The target is a CopC domain-containing protein from Paludibacterium, possibly a single domain of the full protein. Its binding site combines a short helix, several strands and neighbouring loops. The binder is a nanobody of 126 residues.

Target sequence: MPRVPLRQLFGAILLLIAHQTVWAHAHPATMVPAANAAVAAPHEVQMRFTEQLEPALSSIEVSDAQGKKVAGSPSAVDSAAPDTMRRPLPTLATGRYTVKWVAVAKDGHRTHGSYTFNVQ

Starting nanobody: QVQLVESGGGLVQAGDSLRLSCAASGRTTSSLVVAWFRQAPGKEREFVAAIKLRNGKTYYADSVRGRFTISKDNAKNTVNLRMNSLKSEDTAIYYCAAFYRLDDDDDDSLGDRLYWGQGTQVTVSS

Folding the sequences together gives this model.
């Protein structure tokens, strides 16, 4: 029905709202270890994002293949490079690990996601 | 669905104090963090303060540390921002935000579980 496209005028409003959220959202730019990488046991997870992060609201957590949270110091935003967040790791056993991250930009916009890496 | 309502804004003089309140309606049992942000005219919105509801840990932007106090009022089920020693630079619309995780019901793909209030104006003159 051609008349249904007239309701698409609110699509322009939605695009403006989506435009605002996309501009402010922090996204992963680099990950060390990289997603799906097979690596020797790393000493940290490092993530650099497309925007500076709010340290109070941003975090990285790591879990083993059984879903158990890996021990160690909490993640922190690097004060010298505020787009970068690091999560120190203990000595990891061979296996698959899941990284879950929450990134909050300086203006309060939140993104989150997860990825895996393997320790050989 | 969660709705947030800020109150307590107004016009004051430099050196005065104000108390902002953030009240939530709807499902509030899963909220992890409540924060205040502010946006001054012509500026980007910026972080002010946050409180983790589970353990009461608080966080402050450097520009407000020592002057502002965020707290939870369990009796009224509100989160409050007490603002002391106000400066003209504190003039802004103040927004309450609730960062929400449903660990018991959901997956982490609910990334837009972030609720904002409509804002309350704080104006600090001279």
């Amino acid at each position: 029905m051609p008349r249904v496209p007239l309701r698409q005028l609110f699509g322009a409003i939605l695009l403006l709202i989506a435009h605002q959220t996309v501009w402010a959202h922090a996204h992963p730019a680099t990950m060390v270890p990289a997603a799906n990488a097979a690596v020797a046991a790393p000493h940290e997870v490092q993530m650099r994002f497309t925007e500076q992060l709010e340290p109070a609201l941003s975090s990285i957590e790591v879990s083993d293949a059984q879903g158990k949270k890996v021990a160690g110091s909490p993640s922190a935003v690097d004060s010298a490079a505020p787009d970068t967040m690091r999560r120190p790791l203990p000595t990891l056993a061979t296996g698959r690990y899941t990284v879950k991250w929450v990134a909050v930009a300086k203006d309060g916009h939140r993104t989150h996601g997860s990825y895996t890496f393997n320790v050989q | 669905q969660v709705q947030l309502v800020e109150s307590g804004g107004g016009l004051v003089q430099a050196g005065d104090s104000l108390r902002l309140s953030c009240a939530a309606s709807g499902r509030t049992t899963s909220s992890l963090v409540v924060a205040w942000f502010r946006q001054a005219p012509g500026k980007e919105r910026e972080f002010v303060a946050a409180i983790k509801l589970r353990n009461g840990k608080t966080y402050y932007a450097d520009s407000v540390r020592g002057r502002f106090t965020i707290s939870k009022d369990n009796a009224k089920n509100t989160v409050n921002l007490r603002m002391n020693s106000l400066k003209s630079e504190d003039t802004a619309i103040y927004y309450c935000a609730a960062f929400y995780r449903l660990d018991d019901d959901d997956d982490d793909s609910l990334g837009d579980r972030l609720y904002w209030g409509q804002g309350t104006q704080v104006t600090v003159s001279s």

Residues are numbered sequentially along each chain, not by an antibody scheme. All structures and binding effects described here are computed, not measured.

At the start, the nanobody's framework residues Phe37 and Phe47 and its CDR3 residue Phe99 gather around the target's helical Leu57, while Tyr59 of CDR2 rests on the target's Ala56. CDR3 also makes backbone hydrogen bonds to the target's Arg110 and His112. Each candidate alters the nanobody and is compared with the best design so far.

The first candidate, Ser109Gly, leaves predicted binding about the same. This CDR3 serine only grazes the target's His112, and glycine makes no lasting contact, so the hydroxyl seems to contribute little. The serine stays.

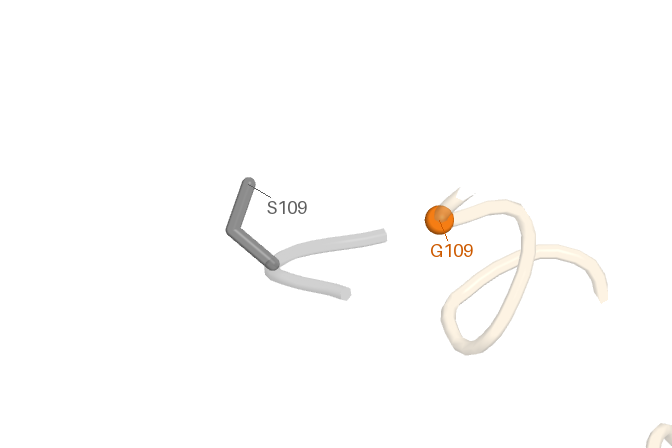
Ser109Gly, with no target residue near enough to draw; in close-ups the old side chain is gray, the new one orange and target residues blue. Each close-up shows one of several predicted models, with close polar atoms joined by dashes; the text goes by what most predictions agree on, which may be fewer bonds.

Ser109Gln likewise makes no appreciable difference to the prediction. Glutamine is longer than serine and can both donate and accept hydrogen bonds, but it finds no steady partner on the target. It is not kept.

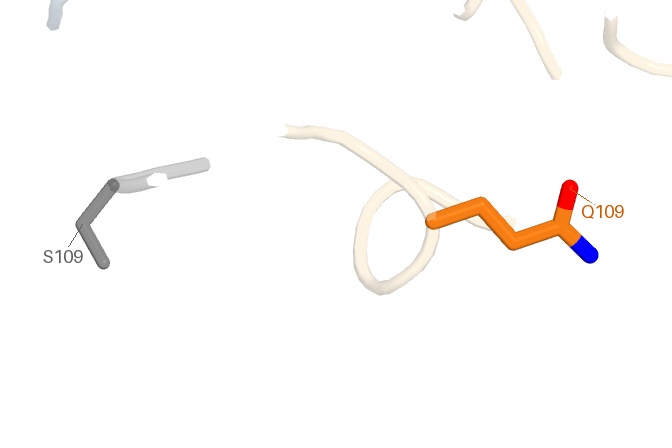
Ser109Gln, with the old binder laid onto the new pose and no target residue in range.

With Asp108Ser, also in CDR3, the predicted outcome is a draw. The aspartate's backbone hydrogen bond to the target's His112 disappears, while the nanobody's Arg101 gains one to the backbone of the target's Ser58. One may offset the other, and the change is set aside.

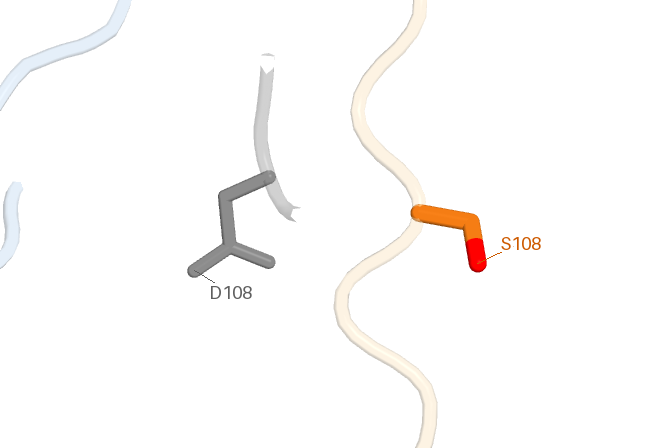
Asp108Ser, with the old binder laid onto the new pose and no target residue close enough to show.

Phe99Trp + Ser109Phe gives a predicted loss. Originally Phe99 lies against the target's Leu57 and Arg110, and Ser109 brushes its His112. With both side chains enlarged, the complex cannot be modelled confidently. Tryptophan may crowd Leu57, but either change could be responsible, and both are dropped.

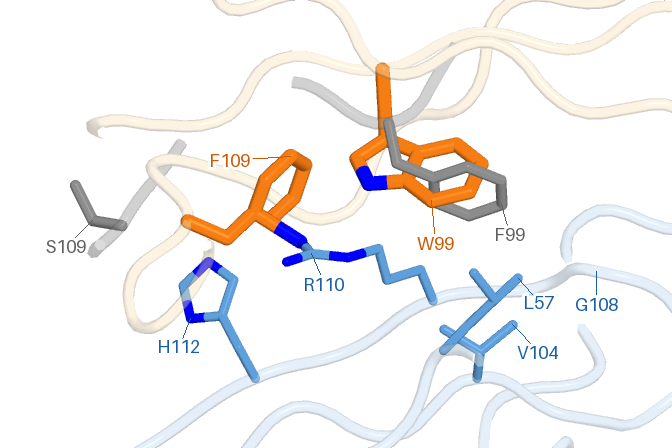
Phe99Trp + Ser109Phe, with the target's Leu57, Val104, Gly108, Arg110 and His112.

Val33Met + Phe99Met holds predicted binding level. In CDR1, the longer Met33 packs against the target's Leu57, which valine hardly reached. Met99 keeps Leu57 but gives up the target's Arg110, where the nanobody's Leu114 now settles. The flexible methionines seem to redistribute the packing without improving it, and neither is retained.

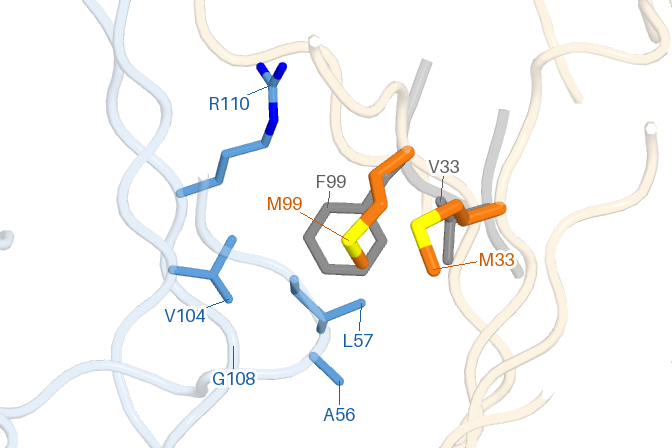
Val33Met + Phe99Met, with the target's Ala56, Leu57, Val104, Gly108 and Arg110.

Arg101Leu, in CDR3, results in a predicted loss. Neither side chain has a steady target contact, and the nanobody's Leu114 even gains packing on the target's Arg110, so the contacts do not explain the result. Arginine remains.

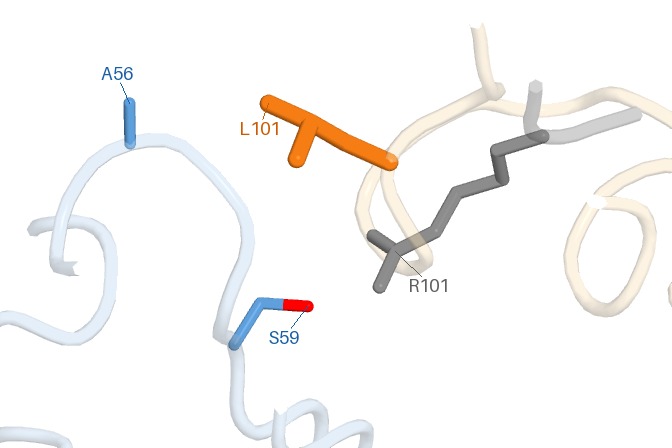
Arg101Leu near the target's Ala56 and Ser59, with the old binder laid onto the new pose.

Leu110Asn is neutral in the prediction. This CDR3 leucine skims the target's Arg110 and His112, and asparagine skims only Arg110. Elsewhere, the nanobody's Asp103 forms a salt bridge with the target's Lys69 but also approaches its negatively charged Glu61. Attraction and repulsion may cancel, and leucine stays.

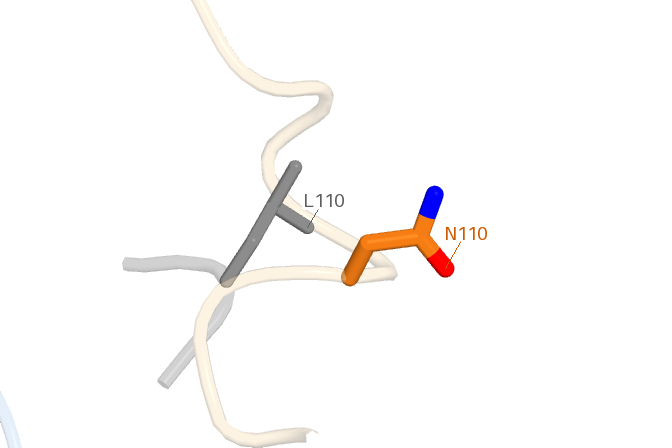
Leu110Asn, with the old binder laid onto the new pose and no target residue within drawing distance.

A predicted loss follows from Asp112Val. The CDR3 aspartate has only a glancing contact with the target's Arg110, whereas valine makes a backbone hydrogen bond to it, and the nanobody's Leu114 packs there too. However, the nanobody's Phe47 comes away from the target's Leu57. That lost hydrophobic contact may outweigh the additions, and the change is discarded.

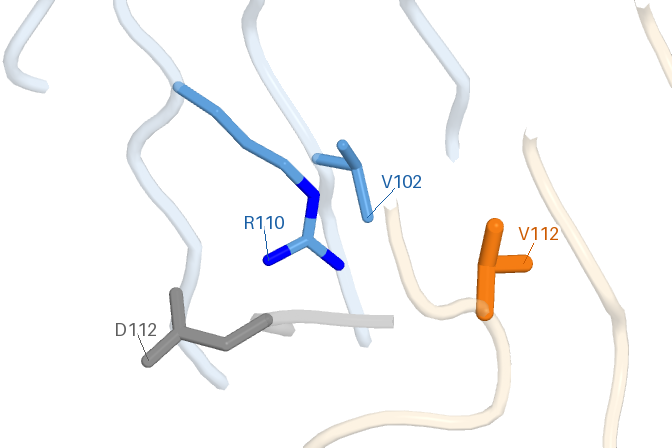
Asp112Val beside the target's Val102 and Arg110, with the old binder laid onto the new pose.

Tyr59Ile produces a large predicted loss. In CDR2, tyrosine covers the target's Ala56 with its flat ring, but with isoleucine no reliable binding geometry emerges. A shorter, branched side chain may be unable to cover the small alanine in the same way.

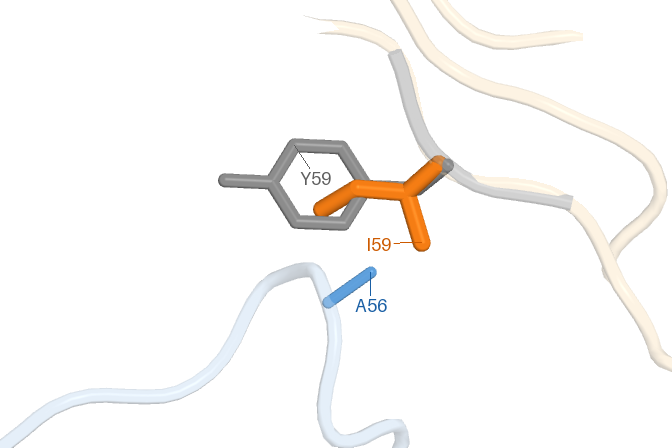
Tyr59Ile and the target's Ala56, with the variant laid onto the earlier design's pose.

For Tyr59Thr the result is a predicted loss. Threonine retains a hydroxyl, but holds it close to the backbone and has little surface to offer the target's Ala56. The placement of the nanobody is again uncertain, so a hydroxyl alone does not appear to replace tyrosine.

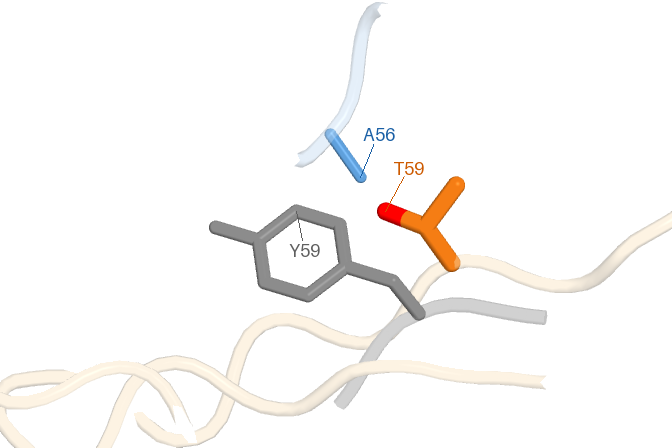
Tyr59Thr next to the target's Ala56.

Tyr59Leu brings a large predicted loss. Leucine is hydrophobic and branches farther from the backbone than isoleucine, yet it too yields no dependable model in place of the ring's contact with the target's Ala56. Hydrophobicity alone seems insufficient, and tyrosine stays.

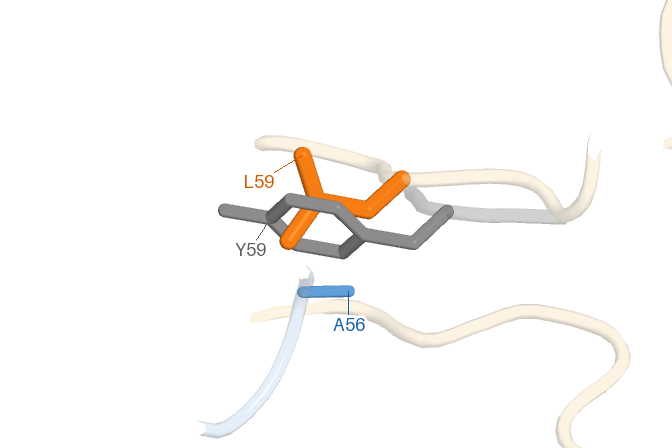
Tyr59Leu next to the target's Ala56.

Asp112Thr + Leu114Met gives a predicted gain. Both original CDR3 residues touch the target only lightly, Asp112 at Arg110 and Leu114 at Gly108 and Arg110. Now Thr112 makes a backbone hydrogen bond to the target's Arg110 and packs on its His112, while Met114 lies against Arg110, whose long side chain offers nonpolar surface as well as charge. The nanobody's Arg45 also packs on the target's Asp107, and its Asp103 gains a backbone hydrogen bond to the target's Lys69.

Valine at 112 made the same kind of bond to Arg110 and fared worse, so that bond is unlikely to be the whole explanation. Neither change is tested alone, and the credit belongs to the pair. This candidate becomes the best design so far.

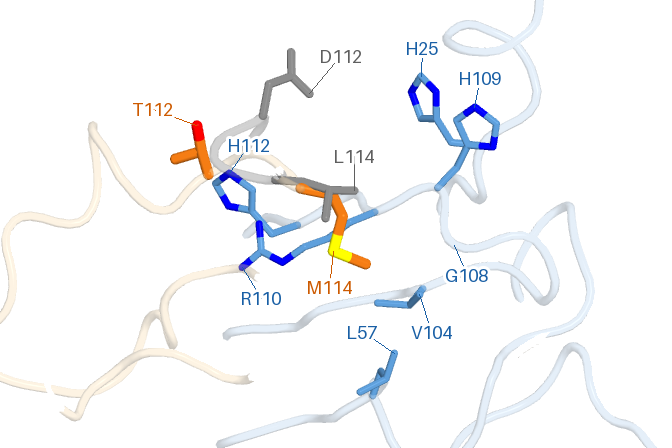
Asp112Thr + Leu114Met, with target residues including Val104, Gly108, Arg110 and His112.

On this new background, Ala35Phe causes a large predicted loss. The CDR1 alanine already packs against the target's Leu57 with just a methyl group, and phenylalanine leaves the complex without a trustworthy model. There is probably no room for a ring in the space that receives Leu57. Alanine is retained.

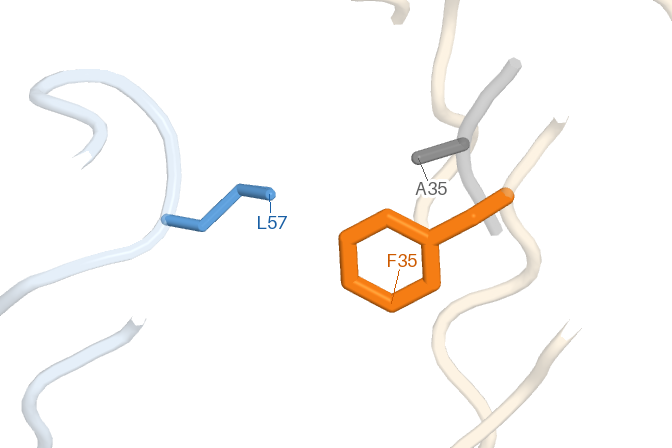
Ala35Phe beside the target's Leu57.

Tyr59Phe leaves predicted binding essentially unchanged. Phenylalanine rests on the target's Ala56 as tyrosine does. Elsewhere the nanobody's Met114 gains the target's Val104, and its Arg45 stops packing on the target's Asp107. Set beside the isoleucine, threonine and leucine results, this suggests that the aromatic ring matters and the hydroxyl is dispensable. With nothing gained, tyrosine is kept.

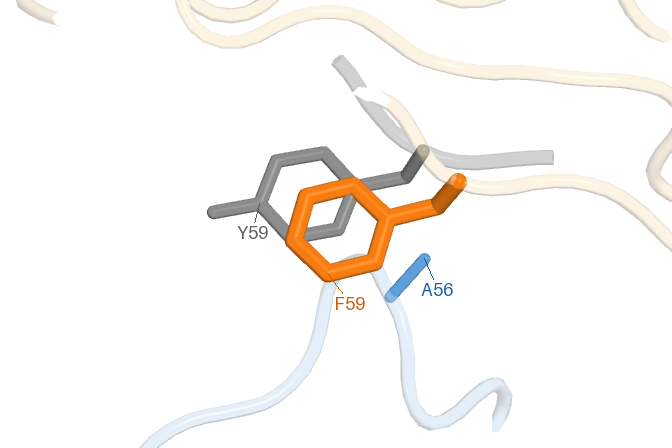
Tyr59Phe beside the target's Ala56.

Leu102Phe brings neither a predicted gain nor a loss. This CDR3 leucine packs on the target's Val102, and the larger ring extends the contact to its Lys100. Meanwhile the nanobody's Arg45 loses its packing on the target's Asp107. The position appears to accept either hydrophobic side chain, and leucine stays.

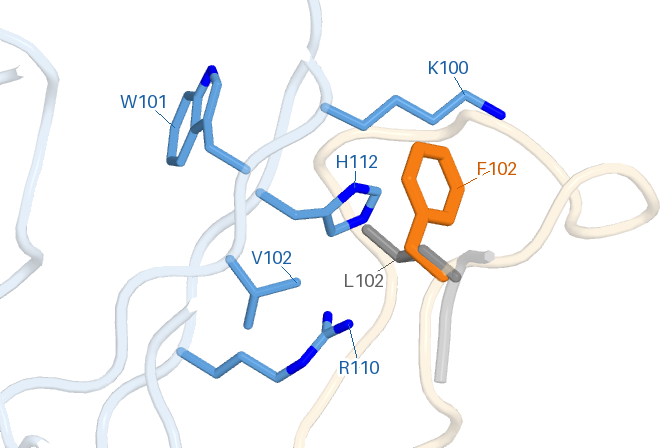
Leu102Phe, with the target's Lys100, Trp101, Val102, Arg110 and His112.

Phe99Ile yields a predicted gain. Isoleucine keeps phenylalanine's contact with the target's Leu57 but not with its Arg110, and the nanobody shifts position. Its Val33 now packs on Leu57, its Lys52 meets the target's Ala56, and its Phe47 forms a main-chain hydrogen bond with the target's Lys106. In exchange, Phe47 leaves Ala56 and Leu57, and Arg45 no longer packs on the target's Asp107.

A compact side chain may let the helix seat better against the nanobody. Shape could matter as well as size, since methionine brought no gain, although it was tested with Val33Met on the starting design. Ile99 joins Thr112 and Met114 in the best design so far.

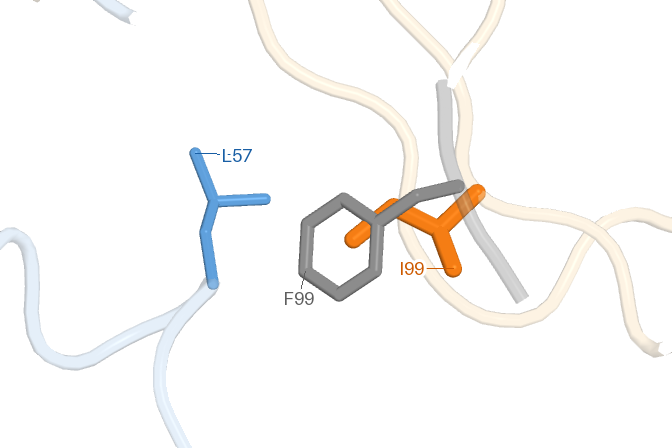
Phe99Ile and the target's Leu57, with the old binder laid onto the new pose.

With Arg113Glu comes a large predicted gain. Both side chains at this CDR3 position make only marginal contact with the target's Arg110, so no new salt bridge there accounts for it. The nanobody shifts again: Val33 reaches the target's Ala56, Ile99 packs on its Arg110, and Arg101 hydrogen-bonds to the backbone of its Pro55. Three contacts go, namely Lys52 with the target's Ala56, the nanobody's Asp107 salt bridge with the target's Lys100, and the backbone bond from Ser109 to the target's Arg110.

Reversing the charge plausibly relieves repulsion near Arg110, or lets CDR3 settle differently, though the contacts cannot distinguish these explanations. The change is kept.

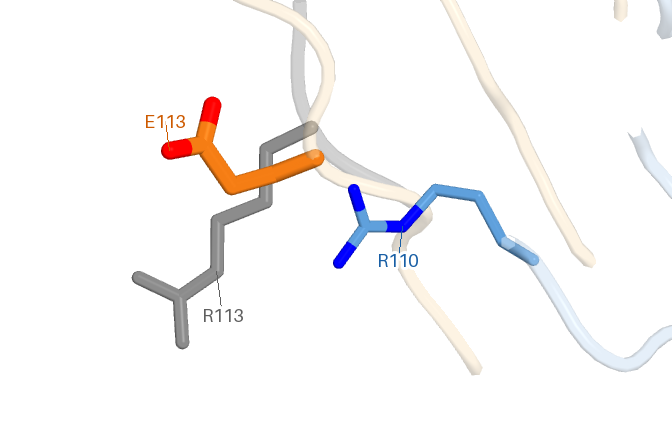
Arg113Glu near the target's Arg110.

The best design overall therefore carries Phe99Ile + Asp112Thr + Arg113Glu + Leu114Met, all in CDR3. It shows a large predicted gain over the start, and its interface is modelled with confidence.

Final nanobody: QVQLVESGGGLVQAGDSLRLSCAASGRTTSSLVVAWFRQAPGKEREFVAAIKLRNGKTYYADSVRGRFTISKDNAKNTVNLRMNSLKSEDTAIYYCAAIYRLDDDDDDSLGTEMYWGQGTQVTVSS

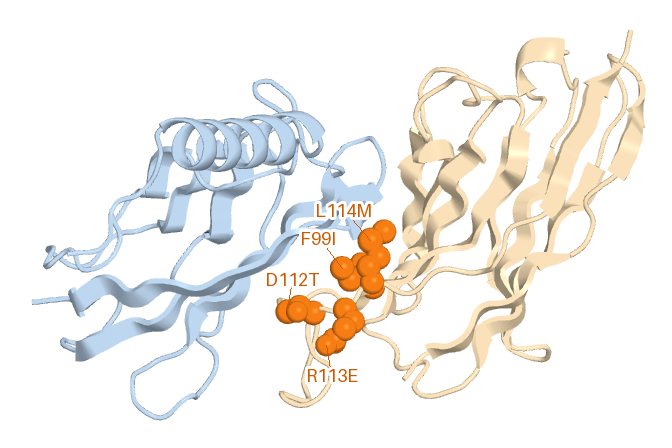
The whole final complex, with the target pale blue, the binder pale orange and side chains that differ from the start as orange spheres.

Against this target, the predictions favor a close hydrophobic fit around its Ala56 and Leu57. The nanobody supplies this with Val33, a small residue at 35, Phe37, a compact aliphatic side chain such as isoleucine at 99, and an aromatic ring at 59. Along the target's Val102, Val104, Arg110 and His112, they favor Thr112 and Met114 together, glutamate over arginine at 113, and leucine or phenylalanine at 102. Arg101 is worth preserving, and in the final model it hydrogen-bonds to the backbone of the target's Pro55, Ala56, Ser58 and Ser75. The framework's Arg45, Phe47 and Trp116 complete the interface at the target's Lys106 to Gly108.

The changes tried singly at nanobody positions 108 to 110 make little predicted difference. The predictions argue against bulk at 35, a nonaromatic residue at 59, leucine at 101, valine alone at 112, and the combination of Trp99 with Phe109.